# Shaping a nanobody against ribosomal protein eL27

The target is eL27, a protein of the large subunit of the eukaryotic ribosome. The site in question spans several strands and their neighbouring loops, mixing hydrophobic side chains with polar and charged ones.

Target sequence: MGKFMKPGKVVMVLAGRYAGRKAVIVKNIDDGTADRPYSHALVAGIDRYPRKVTAPMGKKKIAKRSKIKAFVKVYNYNHLMPTRYSVDIPLDKTVVNKDVFRDPALKSKARREAKVKFEERYKTGKNKWFFQKLRF

Starting nanobody (VHH) sequence: QWQLVESGGGLVQAGGSLRLSCTASGFLIRKYYMGWYRQTAGNEREWVAFIDRGGDTVYADSVKGRFTISRDNAKNTVYLQMNSLKPEDTAVYYCAAIRFLRRGVTIYWGQGTPVTVSS

Predicted complex (target, then binder):
């Protein structure tokens, strides 16, 4: 049940505020916990996707269009759709973990860590599918 | 008006095979991610397999190598070929059609088709 939900796996969110967004598994909890007795995962995802950039654009415009808004959240596996894609974006696990939800300041720091790391990866041109909005 | 109808379930001996079909009416599956879920009594519904709009597939570890999901957009139908069946595969199997929208996700569910695998 859900063993392919390993760290680095790209998933699609199926419900809630971020329905339709792409996210990456940060930590999977296949057997549940006492307070969540079902399979669940911590994810970091993209709330606002970066805009397309082209070679003729100036540095200022490229920097502005490369901004990403990230989110962090815990989901029941039933609210996540697995994909065949994986990413190796190195999120600092001391910053992005389940304990951040106890403190709004820690949650904000986790979101910012994800934002910084996603923006760094986007600028390399790697993992293009993850940074593209879905076609409707 | 829209509908997903599963068929092909039944009773089969362990080691046997079944082919499930799910046909849509009232909408075209071409724009949808299609999937199969299953549910046993007293448990949450769990995903089994998905196939995206371009035909790429993902399987749960418990069925990988034994089950194959496929789609035929011209017939508006998705299939689940189930080989080497085991008693733990006994469940009600549900077809799902998932479409991602600008403002959310639409999920259509079938009514389910029961599969029983005897030892």

The binder meets this site with its framework and its three variable loops, CDR1 to CDR3. Residues are numbered sequentially along each chain, not by an antibody scheme. Each variant is compared with the parent sequence, meaning the best design so far. All structures and all verdicts on binding come from computation, not measurement.

## Variant 1: positions 58 and 105

The replacements are V to W at position 58 in CDR2 and V to I at position 105 in CDR3. Binder V58 rests against target F4, T83 and R84, and binder V105 against target L14 and A19.

The modelled interface deteriorates sharply, and the nanobody can no longer be placed reliably. Crowding by the larger side chains is plausible, but neither replacement can be singled out.

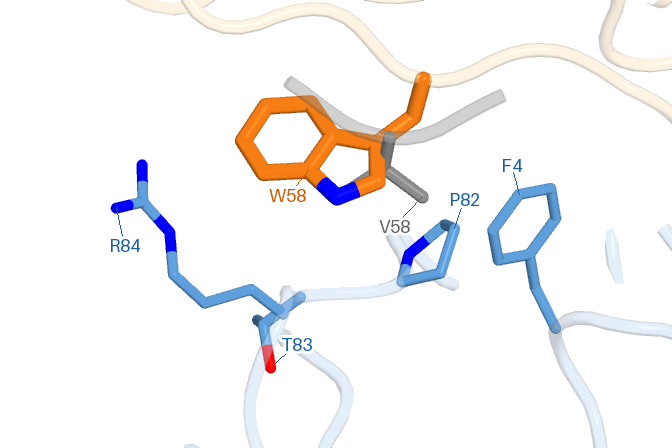
V to W at position 58 near target F4, P82, T83 and R84, with the old side chain gray, the new one orange and target residues blue. These views use one predicted model apiece and draw its polar contacts as dashes; the text follows the consensus of the predictions, so the two can differ.

## Variant 2: positions 98 and 101

This variant combines I to R at position 98 with L to V at position 101, both in CDR3. Binder I98 lies against target M81, while binder L101 only grazes target F136.

The pair is expected to reduce affinity greatly. No dependable binding arrangement emerges. A charge beside the hydrophobic M81 may be costly, though this variant alone cannot separate the replacements.

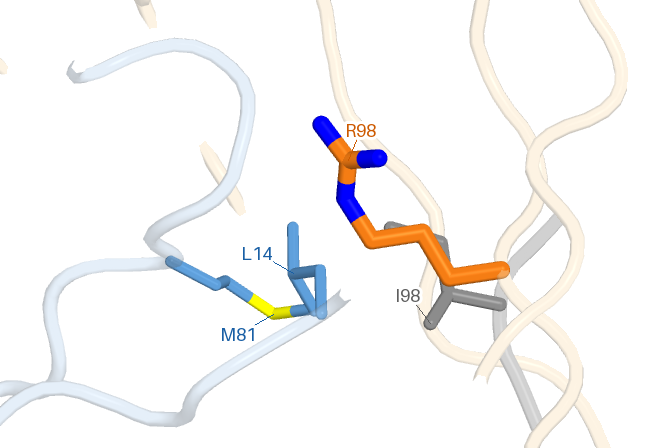
I to R at position 98, with target L14 and M81.

## Variant 3: position 53

Binder R53, in CDR2, hydrogen-bonds to the backbone of target R135. The replacement is R to E at position 53.

The predicted effect is negative. Glutamate finds no lasting contact with the target, probably because it is shorter and cannot donate a hydrogen bond as arginine does.

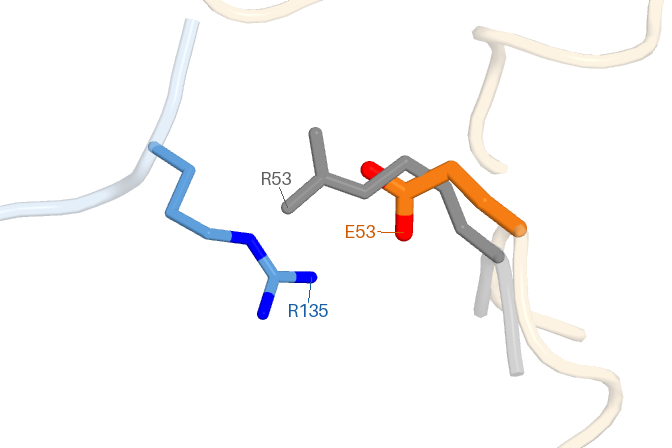
R to E at position 53, with target R135.

## Variant 4: position 58

V to S at position 58 puts a small polar side chain where valine meets target F4, T83 and R84.

This is expected to be a much weaker binder. Serine gives up those contacts and merely brushes target P82, suggesting that the position needs some nonpolar bulk.

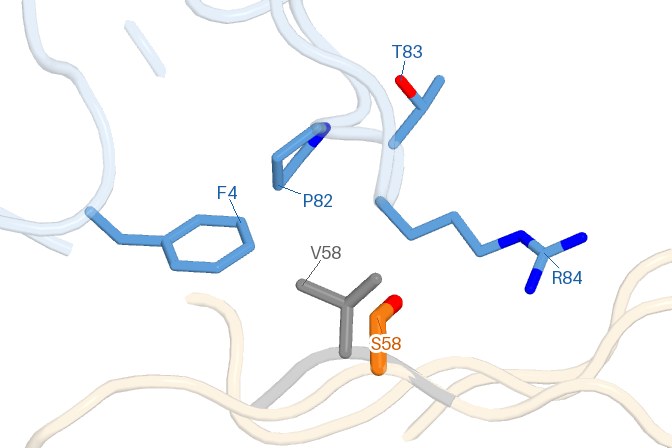
V to S at position 58, with target F4, P82, T83 and R84.

## Variant 5: position 105

V to A at position 105 trims the side chain that sits against target L14 and A19.

The modelled interface deteriorates. Alanine hardly reaches either residue, so valine's methyl groups probably supply useful hydrophobic contact.

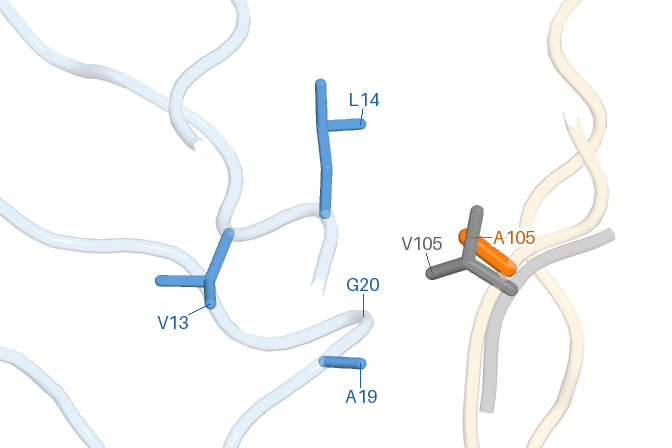
V to A at position 105, with target V13, L14, A19 and G20.

## Variant 6: position 101

L to V at position 101 now comes alone, shortening the leucine that skims target F136.

Predicted affinity is essentially unchanged, and the parent sequence stays. Valine also skims F136, which now lies against binder F100 instead of binder R102, and binder E44 gains a hydrogen bond to target N76. This neutral result points to the arginine at position 98 as the likely problem in variant 2.

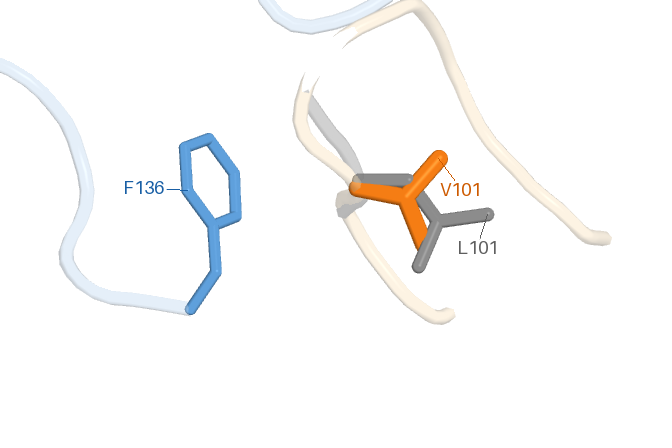
L to V at position 101, with target F136.

## Variant 7: position 100

Binder F100, in CDR3, nestles among target M12, L14, G20, M81 and L134. F to M at position 100 exchanges its ring for a flexible chain.

The replacement is expected to reduce affinity. Methionine keeps M12, M81 and L134 but loses L14 and G20. A flat ring seems to cover this hydrophobic patch more fully.

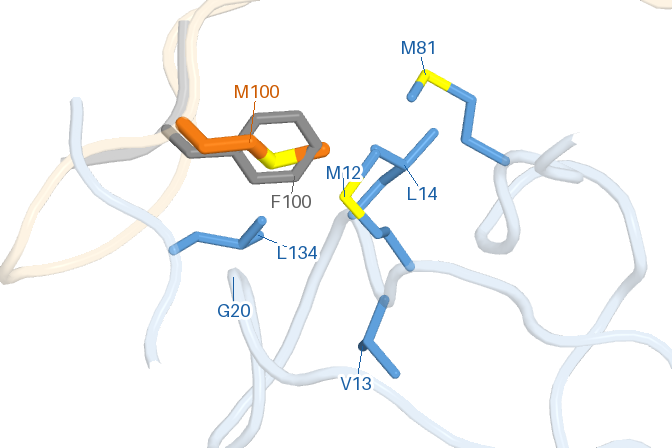
F to M at position 100, with target M12, V13, L14, G20, M81 and L134.

## Variant 8: position 101

L to F at position 101 offers an aromatic ring where leucine lightly touches target F136.

The predicted effect is neutral, and leucine is retained. Phenylalanine makes the same marginal contact. With smaller and larger side chains both tolerated, this position probably lies at the edge of the interface.

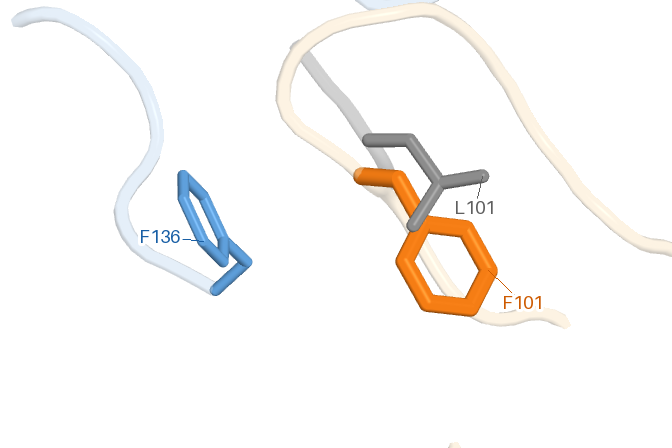
L to F at position 101, with target F136.

## Variant 9: positions 54 and 56

CDR2 receives G to D at position 54 and D to W at position 56. Binder G54 has no consistent target contact, while binder D56 lies against target R84 and forms a salt bridge with it.

The modelled interface improves, and this variant becomes the parent sequence. Binder W56 spreads across target P82, T83 and R84. That arginine loses contact with binder V58, lightly touches binder D54 and gains a salt bridge to binder D52. Elsewhere, binder R103 approaches the like-charged target R21.

The loop appears to gain a broad contact surface while still pairing R84 with an acid, although the credit cannot be divided here.

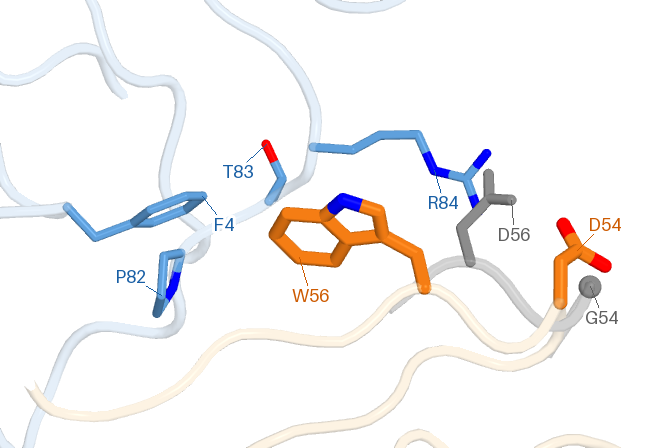
D to W at position 56 and G to D at position 54, with target F4, P82, T83 and R84.

## Variant 10: position 33

In CDR1, binder Y33 leans on target M81. The replacement is Y to P at position 33.

It is expected to enhance affinity and is carried forward. Proline still contacts M81, binder K64 now reaches target M1, and binder R103 is no longer close to target R21. Proline may settle the loop or let the binder seat differently, but the local contact alone does not explain the gain.

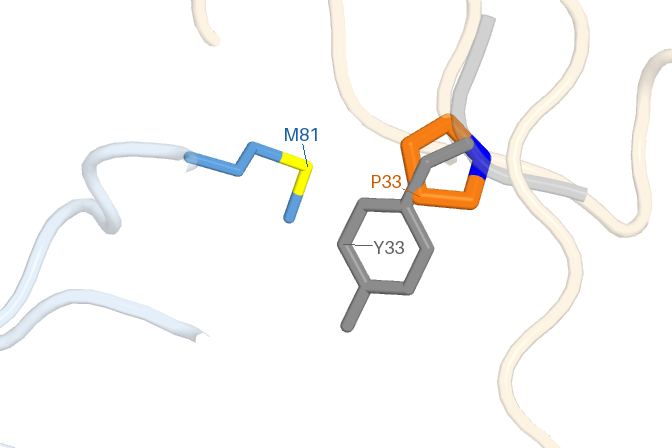
Y to P at position 33, with target M81.

## Variant 11: position 56

W to D at position 56 restores the original aspartate in place of the ring covering target P82, T83 and R84.

The predicted effect is strongly negative. Aspartate touches R84 and forms a salt bridge with it, but leaves P82 and T83. In this parent sequence, the ring's coverage seems worth more than another acid beside binder D52 and D54.

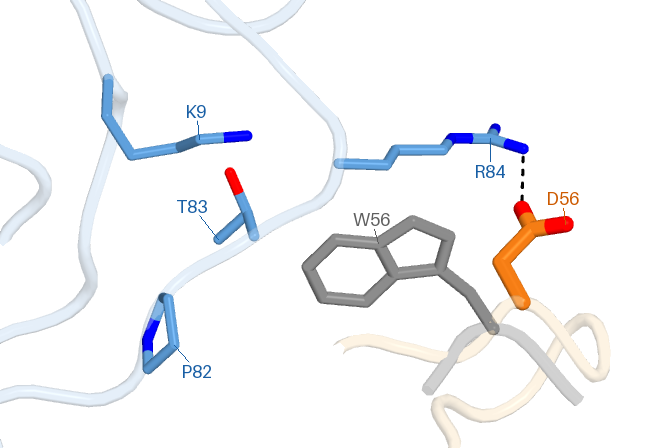
W to D at position 56, with target K9, P82, T83 and R84.

## Variant 12: position 105

V to W at position 105 greatly enlarges the side chain in contact with target L14 and A19.

A far weaker binder is expected. The complex has no trustworthy predicted arrangement, so new contacts cannot be read. Tryptophan is probably too large for the space.

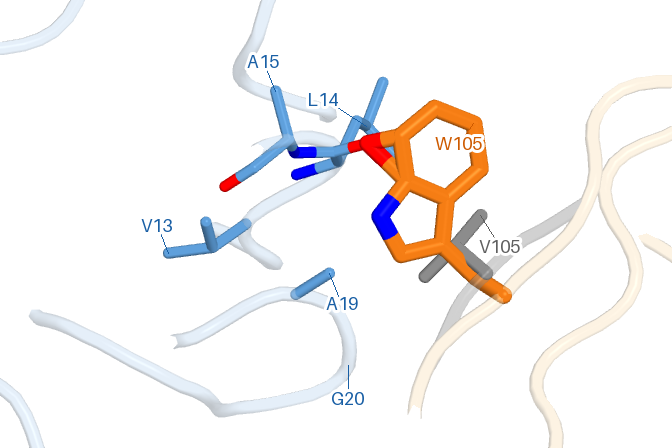
V to W at position 105, with target V13, L14, A15, A19 and G20.

## Variant 13: position 100

F to W at position 100 places a larger aromatic group where phenylalanine meets target M12, L14, G20, M81 and L134.

The modelled interface deteriorates. Tryptophan keeps most of these partners and touches target F136, but loses L134. Taken with the methionine result, this suggests that the patch rewards phenylalanine's shape more than sheer hydrophobic size.

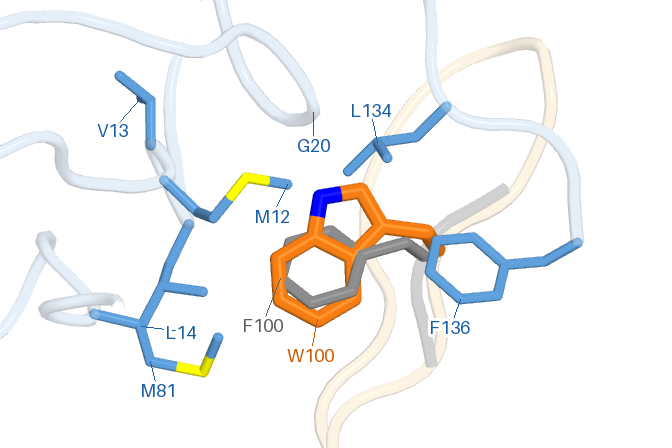
F to W at position 100, with target M12, V13, L14, G20, M81, L134 and F136.

## Variant 14: position 58

In the current parent sequence, binder V58 rests on target F4 and P82. The replacement is V to P at position 58.

The predicted effect is positive, and proline joins the parent sequence. It keeps both partners, while binder W47 gains contact with target M5, binder D54 settles against target R84, and binder K64 hydrogen-bonds to the backbone of target M1. Proline preserves the compact nonpolar bulk that serine lacks, and its rigidity may help position the surrounding residues.

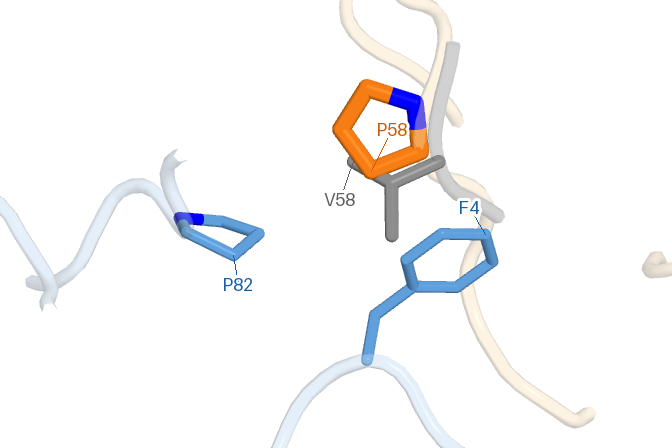
V to P at position 58, with target F4 and P82.

## Variant 15: positions 54 and 105

This variant pairs D to Y at position 54 with V to Y at position 105. Binder D54 contacts target R84 and forms a salt bridge with it, and binder V105 sits against target L14 and A19.

Together they are expected to reduce affinity sharply. Binder Y54 stays against R84 without the salt bridge, while binder Y105 keeps valine's partners and hydrogen-bonds to the L14 backbone.

The framework contacts shift too. Binder E44 and R45 lose hydrogen bonds to target N76 and N78, and binder W47 leaves target M5. Binder D61 gains a hydrogen bond to the backbone of target G2, but binder K64 nears the like-charged target K3. The added bulk may tilt the nanobody, though neither tyrosine can be blamed alone.

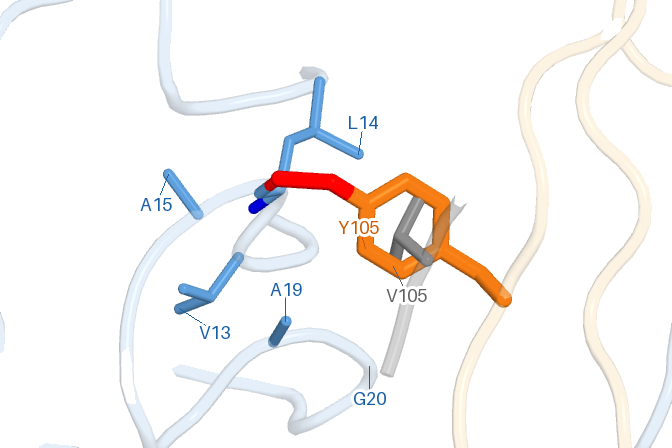
V to Y at position 105, with target V13, L14, A15, A19 and G20.

## Variant 16: position 56

Binder W56 now covers target F4, P82, T83 and R84. W to H at position 56 substitutes a smaller, more polar ring.

The modelled interface holds about level, and tryptophan stays. Histidine keeps all those partners except P82. Binder D52 loses its salt bridge to R84, and binder F100 its contact with target F136. A smaller ring apparently suffices, and the lost interactions seem dispensable here.

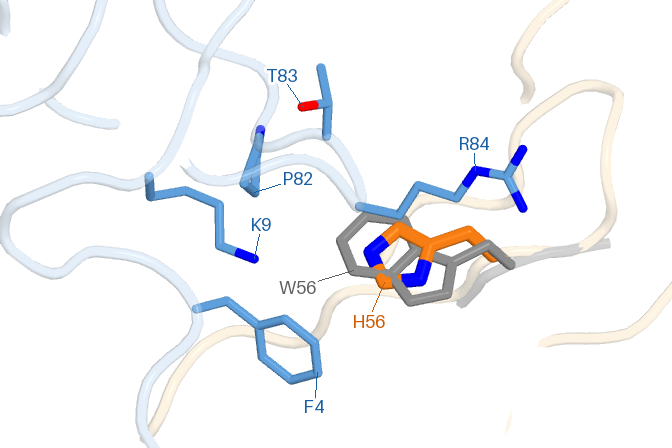
W to H at position 56, with target F4, K9, P82, T83 and R84.

## Variant 17: position 56

W to D at position 56 returns, now with binder P58 nearby, removing the ring from target F4, P82, T83 and R84.

This is expected to be a much weaker binder. Aspartate only grazes F4 and R84. The salt bridge from binder D52 to R84 disappears, as does the hydrogen bond from binder K64 to target M1. Since the histidine variant loses that salt bridge without penalty, the missing ring is the likelier cause.

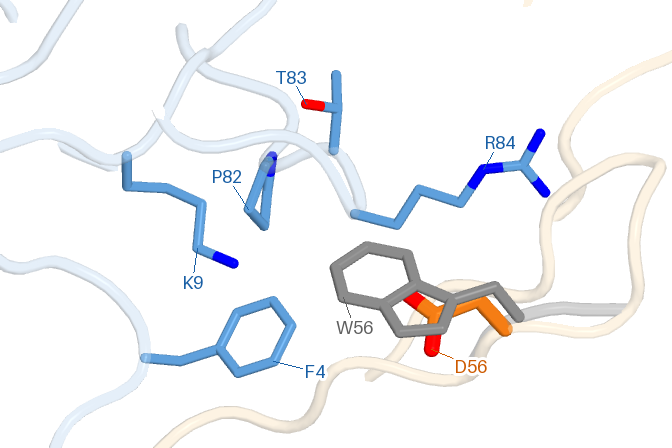
W to D at position 56, with target F4, K9, P82, T83 and R84.

## The resulting design

The best design is variant 14, which is expected to be a far stronger binder than the start. It carries Y to P at position 33, G to D at position 54, D to W at position 56 and V to P at position 58, and its interface is predicted with confidence.

Final sequence: QWQLVESGGGLVQAGGSLRLSCTASGFLIRKYPMGWYRQTAGNEREWVAFIDRDGWTPYADSVKGRFTISRDNAKNTVYLQMNSLKPEDTAVYYCAAIRFLRRGVTIYWGQGTPVTVSS

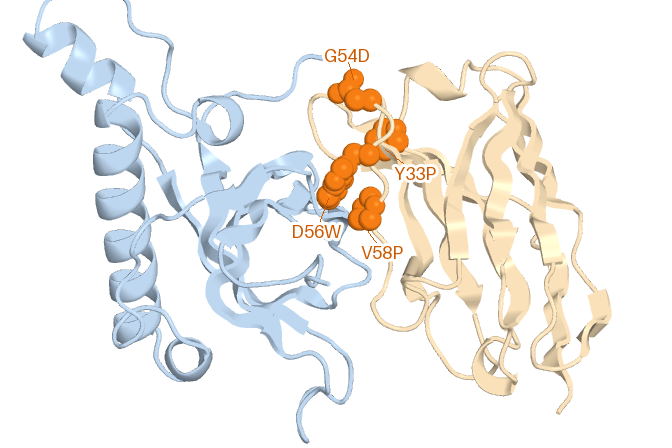
The final complex, with the target pale blue, the binder pale orange and side chains that differ from the start as orange spheres.

## What eL27 wants from a binder

In CDR3, the predictions favor closely fitted hydrophobic side chains. Phenylalanine at position 100 suits the patch around target M12, L14, M81 and L134 better than methionine or tryptophan. Valine at position 105 suits target L14 and A19, where alanine seems too small and tryptophan too large. Position 101 tolerates varied hydrophobic residues.

In CDR2, they favor a ring at position 56, tryptophan or histidine, over target F4, T83 and R84, and a compact nonpolar residue at position 58, preferably proline, against target F4 and P82. In CDR1, proline is preferred to tyrosine at position 33, beside target M81. The final model also pairs binder D52 and D54 with target R84, and anchors framework residues E44, R45, W47 and K64 at the target's N terminus and N76 to N78, though their individual contributions are untested.

The predictions argue against aspartate at position 56, serine at position 58, glutamate in place of binder R53 and, probably, arginine at position 98. Bulky aromatics at positions 54 and 58 also warrant caution, although they appear only alongside other replacements.